Side-chain substitutions in a nanobody modelled against a DUF4296 protein

The target was a DUF4296 domain-containing protein from Ignavibacteriota, and the sequence used may represent only one of its domains.

Target sequence: MKPARKISLVFILLFIFNFCSDKYEVEKNRLAHTYVDLLVVEDLYKDTDSLLNKRAKVFEKYSLTEELYDSAYKRMTFNIEEWDNFFELANTYLDSLKAIEKESEQKKR

Starting nanobody: QVQLQESGGGSVQAGGSLKLSCAASGRTFSKLDVGWFRQAPGQDREFVATIFSDGDTQYADSVKGRFTISRDNAKNTGYLQMNSLKPEDTAVYYCAAWRYSGGISFDRLDYWGQGTQVTVSS

The two are predicted to dock like this:
């Protein structure tokens, strides 16, 4: 009876959100963080048997497949504003990782 | 660090061709993605083309079919072949490179050249 109308509206909203968050849309912060974490993993585990597993853990952390990540990464280069925003986020995240490492070293003294 | 040096700019009549070069130094070029951007007077900088380290390429719609991006990893150099040039292609062309790996220090993730002027006259 009346609950069926309310449920139908919720399903419509959920459907709209799913449709709008399709294969193009990766949240920019998530994309930039994935990029930086992959670079760190590649640097740390280059030429090791662990590299594939460590890369997979990065994609798992950000709820991405490699295919979706690669597509979104390559798409951000089409627009200078998106390109600039991506590297602003990526460089900011890199700086935050450096700050955490420096703080950890100070506490060990 | 990566340092980028553009070359090959100049003046050409409409319908002509130019080949731009982007020479990289300091790090292994084969691990970089490389792109070209351009800025016309009074305009924002705009995307032209990218060649990724895996060999994939992308082009702005305005240059597709006329421009070809390529790379020679042995020479640490990227190229932009520009054919069928139009006056609208007049701009400063900038090379950019990103996706650094293999270093223990990440000072910056994106690198830019100083630009090279391309002028296409009617």
């Amino acid at each position: 009876m009346k609950p069926a109308r309310k449920i139908s509206l919720v399903f419509i909203l959920l459907f709209i959100f799913n449709f709008c968050s399709d294969k193009y849309e990766v949240e920019k912060n998530r994309l930039a963080h994935t990029y930086v974490d992959l670079l760190v993993v590649e640097d740390l585990y280059k030429d090791t048997d662990s590299l594939l597993n460590k890369r997979a853990k990065v994609f798992e952390k950000y709820s991405l497949t490699e295919e979706l990540y690669d597509s979104a990464y390559k798409r951000m280069t089409f627009n200078i504003e998106e390109w600039d925003n991506f590297f602003e986020l990526a460089n900011t995240y890199l700086d935050s990782l450096k700050a955490i490492e420096k703080e950890s070293e100070q506490k060990k003294r | 660090q990566v340092q980028l040096q553009e070359s090959g700019g100049g003046s050409v009549q409409a319908g002509g061709s130019l080949k731009l070069s982007c020479a990289a130094s300091g790090r292994t070029f084969s691990k970089l993605d490389v792109g070209w951007f351009r800025q016309a007077p009074g305009q924002d900088r705009e995307f032209v083309a990218t060649i990724f380290s895996d060999g994939d390429t992308q082009y702005a719609d305005s240059v597709k079919g006329r421009f070809t991006i390529s790379r020679d990893n042995a020479k640490n150099t990227g190229y932009l072949q520009m054919n069928s040039l139009k006056p609208e292609d007049t701009a400063v062309y900038y090379c950019a490179a990103w996706r650094y790996s293999g270093g223990i220090s990440f000072d910056r993730l994106d690198y830019w050249g100083q630009g090279t002027q391309v002028t296409v006259s009617s």

The site was almost entirely helical. It combined a nonpolar and aromatic surface (target Y35, L39, V40, Y73, F78, I80, W83, F87, A90 and L94) with polar and charged groups (target E42, D43, K46, D70, K74, T77, N91 and K98). All complexes described here were computer models, and the binding outcomes were predicted from them rather than measured.

Numbering runs sequentially along each chain and follows no antibody scheme. All substitutions were in the binder, and target residues are identified as such. Each mutant was built from and compared with the reference, the best design up to that point.

(1) Q58N shortened a CDR2 glutamine that hydrogen-bonded to target T77 and the K74 backbone and lay against K74 and F78. F106L replaced a CDR3 ring resting on target L39 and L94. In terms of predicted binding, the pair made the binder superior to the starting design, and this mutant became the reference. N58 kept the backbone bond and the F78 contact, while binder D56 settled against target K74. L106 retained only its backbone bond to target K98. A shorter amide may have fitted better, but neither substitution was isolated.

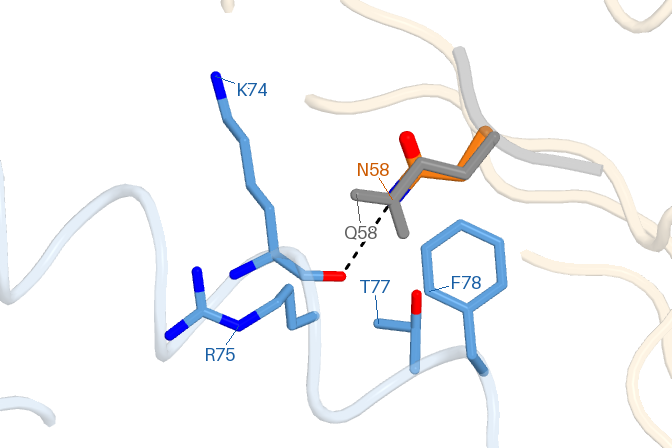
Q58N beside target K74, R75, T77 and F78, with the old side chain gray, the new one orange and target residues blue. Dashes in these pictures mark polar contacts in a single prediction; some don't hold up in repeat predictions, and the text doesn't count them.

(2) D33V removed a CDR1 hydrogen bond to target Y73, and I104H replaced a CDR3 side chain nestled against target V40, L94 and L97. Predicted binding deteriorated sharply, and the mutant was dropped. V33 hardly reached the tyrosine. H104 hydrogen-bonded to target D43 but left both leucines, so the new polar contact may have been poor compensation for the lost nonpolar ones.

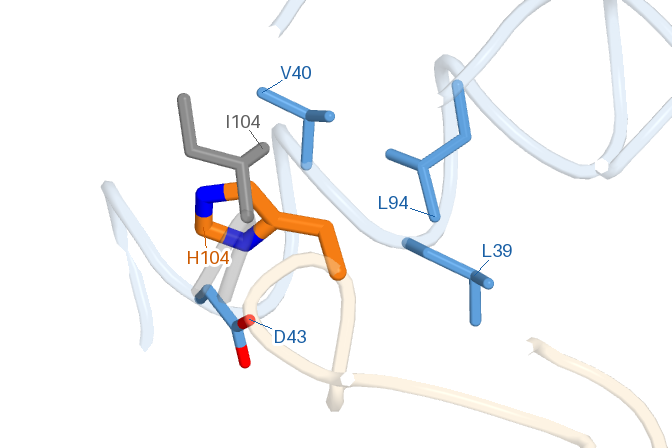
I104H with target L39, V40, D43 and L94, the old binder overlaid on the new pose.

(3) D33P removed the same bond to target Y73, while S101E replaced a CDR3 serine lying against target E42. Carrying both, the binder formed a predicted interaction that roughly matched that of the reference, which was retained. P33 made no stable contact, and E101 only grazed target L39 and K46. Binder W98 now leaned on target Y73, perhaps covering the loss. The aspartate thus appeared dispensable, casting suspicion on H104 in mutant 2.

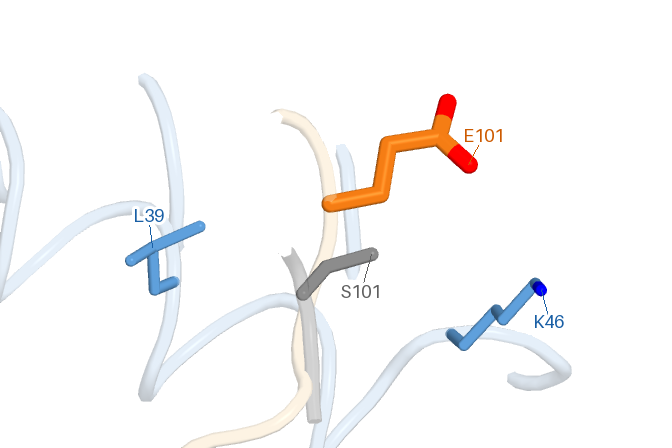
S101E with target L39 and K46, the old binder overlaid on the new pose.

(4) S101L changed the serine beside target E42, and R108K exchanged a CDR3 residue that scarcely met target N91. With these included, the binder was expected to underperform the reference, and neither was kept. L101 lay against target L39 and V40, while K108 stayed peripheral. The added nonpolar contact looked favorable and did not explain the decline.

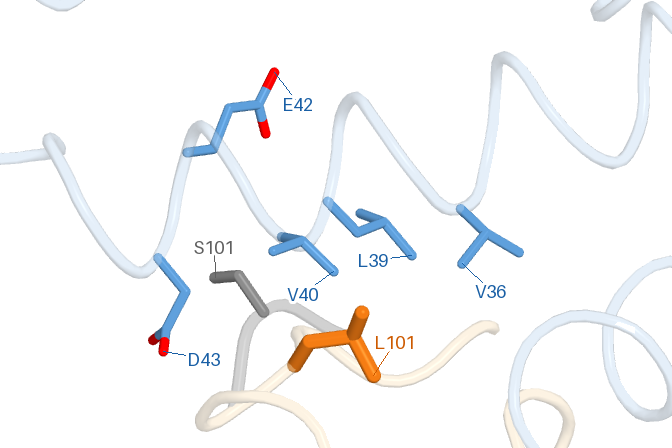
S101L among target V36, L39, V40, E42 and D43.

(5) Y100R replaced a CDR3 tyrosine that merely brushed target L39, and S101E again replaced the serine at target E42. The pair presumably made the binder superior in modelled binding, and it became the reference. R100 lay against target Y73, whereas E101 remained marginal. Arginine pairs well with aromatic rings and was the likelier contributor, although it was not tested alone.

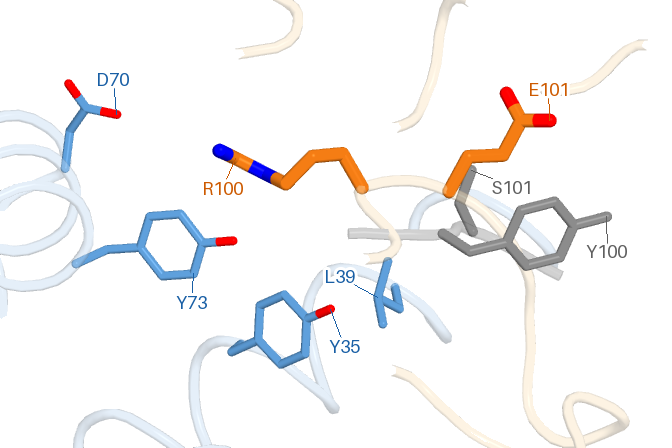
Y100R and S101E with target Y35, L39, D70 and Y73, the old binder overlaid on the new pose.

(6) T50Y enlarged a CDR2 threonine resting on target T77, and D107Q neutralized a CDR3 residue at the fringe of target K98. Here the computed binding deteriorated greatly, so the reference stood. Y50 reached target W83, but binder F47 lost target T77, L109 its backbone bond to target N91, and D110 its contact with target F87. Q107 stayed marginal. The large ring probably displaced its neighbors.

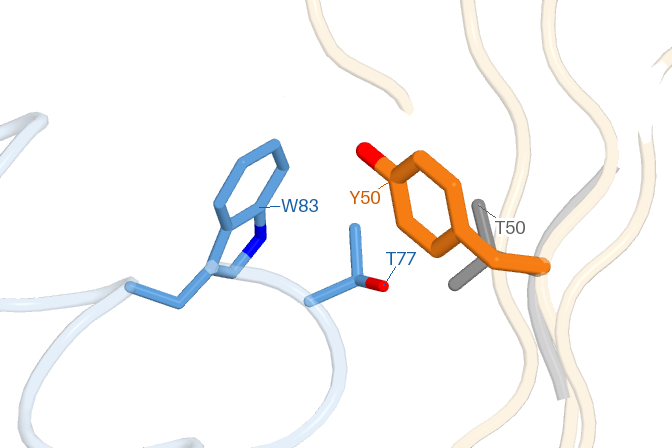
T50Y beside target T77 and W83.

(7) F52L removed a CDR2 ring lying across target Y73, K74 and T77. N58D placed a charge where the amide had bonded to target T77 and the K74 backbone. The resulting interaction was predicted to be far weaker, and the mutant was discarded. L52 touched only target K74, and D58 only target F78. Leucine covers less surface, and aspartate cannot donate hydrogen bonds as asparagine does. Either loss could have outweighed a new salt bridge from binder R100 to target D70.

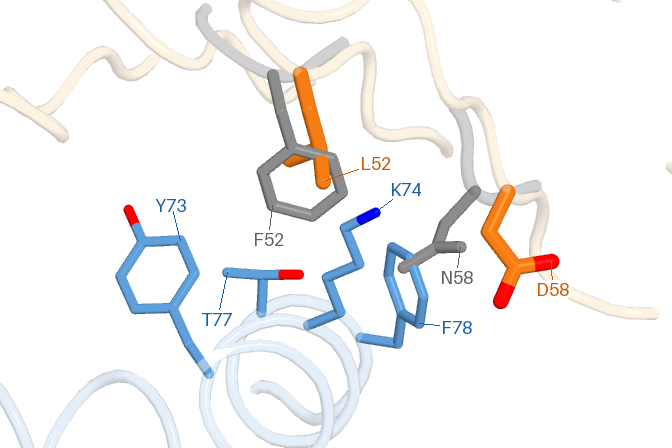
F52L and N58D with target Y73, K74, T77 and F78.

(8) T50F put a ring in place of the threonine at target T77, and G102V added a side chain to a CDR3 glycine skimming target L39, V40 and D43. This binder was expected to underperform the reference and was set aside. F50 reached target W83 and V102 met target L39, but binder I104 lost target L97, K98 and E101. Crowding at position 50 was again plausible, as was distortion of the loop.

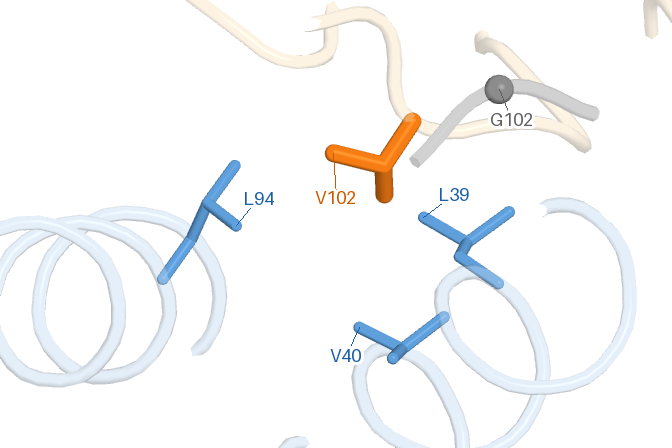
G102V near target L39, V40 and L94.

(9) G103D altered the next glycine, which hovered near target L39, V40, D43 and L94. I104V trimmed the isoleucine then touching target L97, K98 and E101. The pair presumably made the binder inferior in predicted binding and was not adopted. V104 found target L39, V40 and L94, but D103 sat close to target D43. Repulsion between the carboxylates was a likely cost.

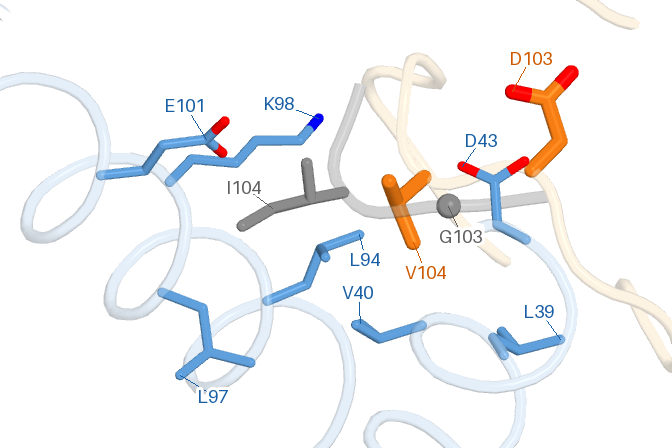
I104V and G103D with target L39, V40, D43, L94, L97, K98 and E101.

(10) R99P replaced a CDR3 arginine whose backbone bonded to target Y35. D110V replaced an aspartate, also in CDR3, that lay against target F87 and bonded to target N91. Predicted binding improved, and this mutant became the reference. P99 preserved the backbone bond and added target L39, V110 contacted target W83 and F87, and binder R100 paired with target D70. Removing charges from a largely nonpolar surface probably helped, though the individual shares were unresolved.

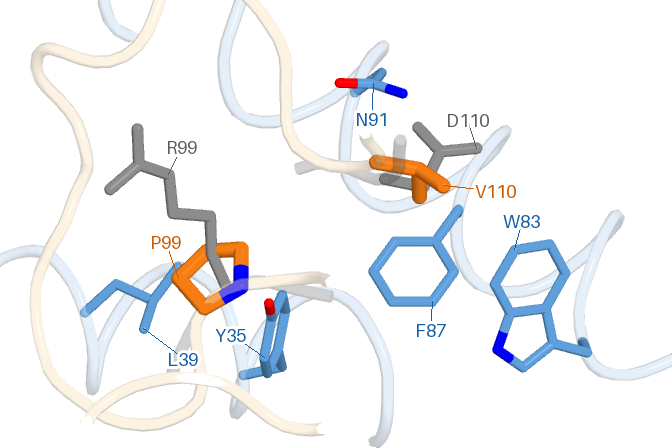
D110V and R99P with target Y35, L39, W83, F87 and N91.

(11) R100K exchanged the arginine at target D70 and Y73, and V110T added a hydroxyl to the residue against target W83 and F87. The modelled interaction about matched that of the reference, which stayed in place. K100 kept the tyrosine contact but lost the salt bridge, while also escaping the like charge of target K74. T110 kept both rings, suggesting that a small, uncharged, branched residue sufficed.

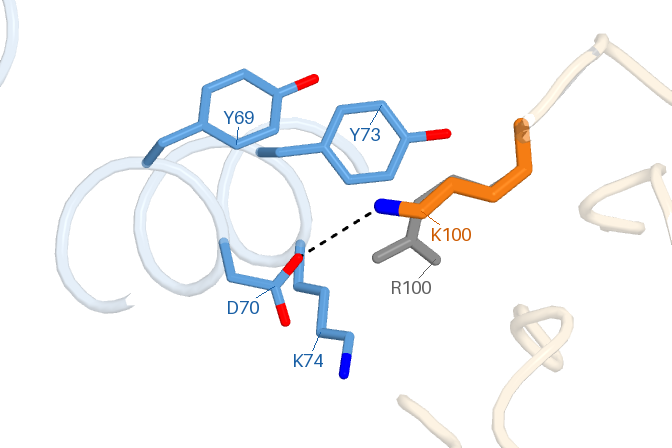
R100K with target Y69, D70, Y73 and K74.

(12) G102R and G103K replaced the glycines whose backbones now bonded to target E42 and D43, respectively. With both included, the binder was predicted to underperform the reference, and they were rejected. Neither cation formed a salt bridge with those acids: R102 grazed target L39, and K103 approached the like-charged target K46. The glycine bonds vanished, as did those of binder I104, suggesting that close backbone approach mattered more than complementary charge.

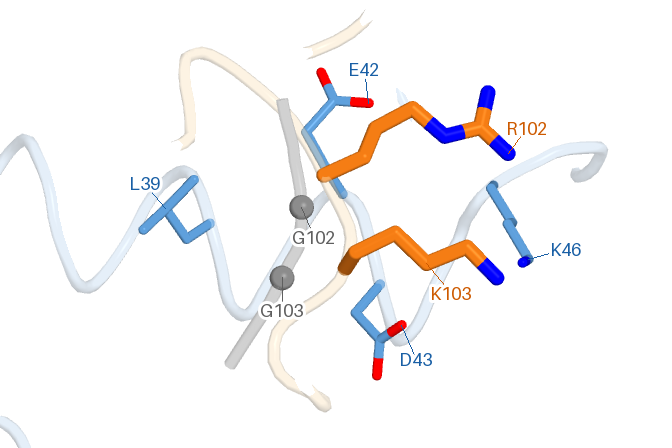
G102R and G103K with target L39, E42, D43 and K46.

(13) Y59F removed a hydroxyl from a CDR2 residue at the edge of target F78, and L106F restored the original ring where leucine only skimmed target K98. In predicted binding, the mutant was on par with the reference and was not carried forward. Both new residues stayed peripheral. This hinted that N58 had supplied the gain in mutant 1, although the background had since changed.

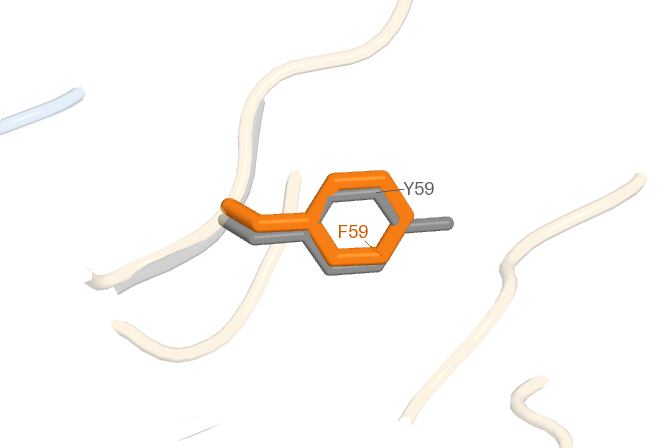
Y59F, with no target residue close enough to be drawn.

(14) L106I altered the same marginal leucine near target K98, and L109F enlarged a CDR3 residue seated among target F87, A90, N91 and L94. Computed binding held steady, leaving the reference unchanged. I106 bonded to target K98 through its backbone, and F109 extended to target Y35 and L39. However, binder I104 lost target V40, D43 and K98, so gains and losses may have cancelled.

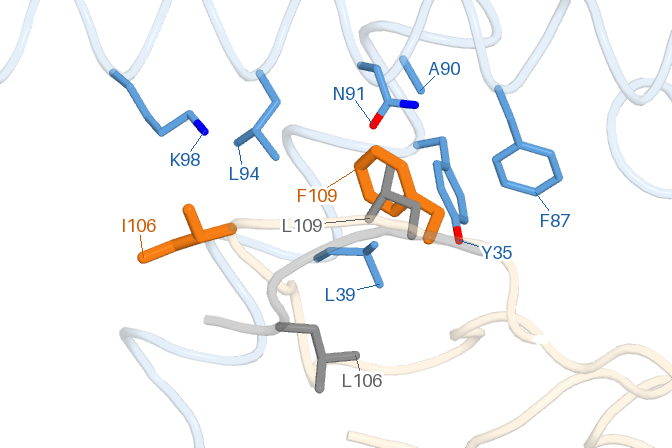
L109F and L106I with target Y35, L39, F87, A90, N91, L94 and K98.

(15) T50A shortened the threonine at target T77, and R100K again replaced the arginine at target D70 and Y73. The predicted interaction was similar to that of the reference, which was kept. A50 hardly touched the target, while K100 held both the salt bridge and the tyrosine. Position 50 apparently tolerated shrinkage better than enlargement.

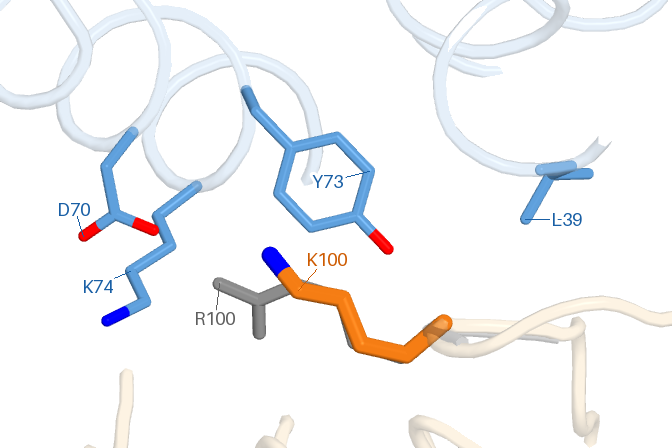
R100K with target L39, D70, Y73 and K74.

(16) E101Y replaced a glutamate only loosely near target L39 and E42. I104V shortened the residue then contacting target L39, V40, D43, L94 and K98. The binder was expected to track the reference closely, and the pair was not retained. Y101 remained marginal and V104 made no stable contact, but binder L106 took up target L39 and K98, possibly compensating. This tolerance pointed toward D103 as the liability in mutant 9.

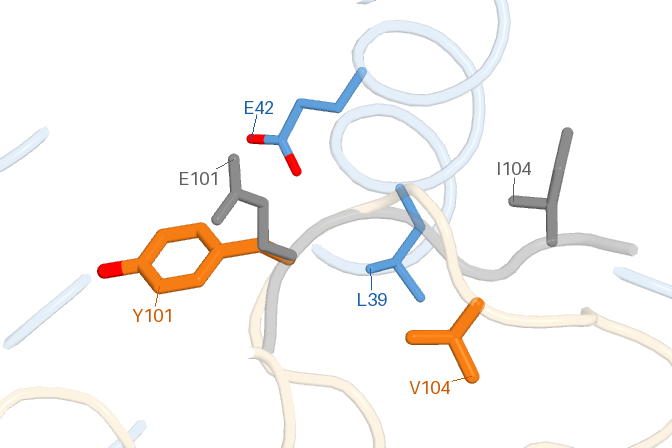
I104V and E101Y with target L39 and E42, the old binder overlaid on the new pose.

(17) P99V replaced the proline at target Y35 and L39, and S105Y enlarged a CDR3 serine just within reach of target D43. These substitutions presumably left predicted binding on par with the reference, and neither was adopted. V99 reproduced the proline's contacts, while Y105 only brushed target K98 and E101. Compact nonpolar character, rather than proline's rigidity, seemed sufficient at position 99.

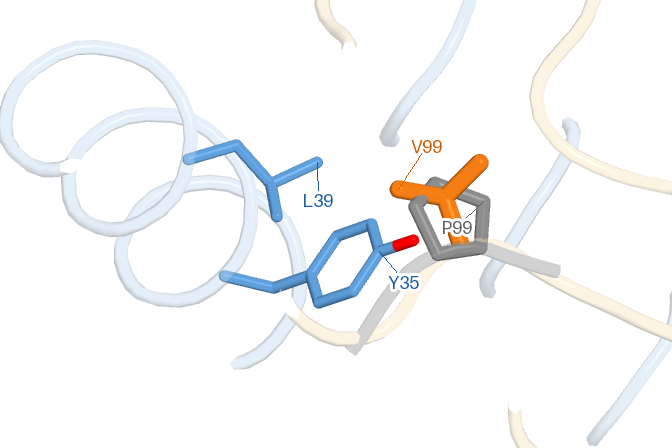
P99V beside target Y35 and L39.

The best design overall was mutant 10, carrying Q58N, R99P, Y100R, S101E, F106L and D110V. It was predicted to bind far better than the starting nanobody, and its interface was modelled with confidence.

Final sequence: QVQLQESGGGSVQAGGSLKLSCAASGRTFSKLDVGWFRQAPGQDREFVATIFSDGDTNYADSVKGRFTISRDNAKNTGYLQMNSLKPEDTAVYYCAAWPREGGISLDRLVYWGQGTQVTVSS

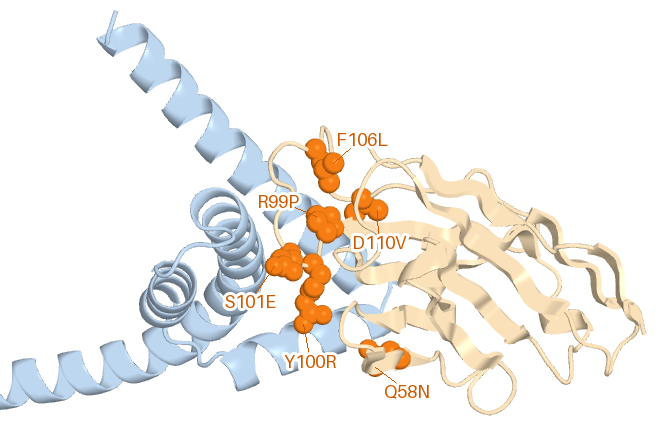
The final complex, with the target pale blue, the binder pale orange and the side chains that differ from the start as orange spheres.

The predictions favored a binder that covered the target's nonpolar surface without crowding it. Binder F37, R45, F47, W98 and W112, never varied, lay against the region of target T77, F78, I80, W83 and F87, while D54 and D56 paired with target K74. In CDR2, the preferred combination was an aromatic residue at 52, a short amide at 58 and a small side chain at 50.

In CDR3, the models favored a compact nonpolar residue at 99 against target L39, a cation at 100 for target D70 and Y73, and glycines at 102 and 103 beside target E42 and D43. They also favored an aliphatic residue at 104, leucine or phenylalanine at 109, and valine or threonine at 110 against target W83 and F87. Positions 59, 105 and 106 were permissive. Judging from paired substitutions, the features to avoid were rings at 50, histidine at 104, bulk or charge in place of the glycines, and the joint loss of the ring at 52 and the amide at 58.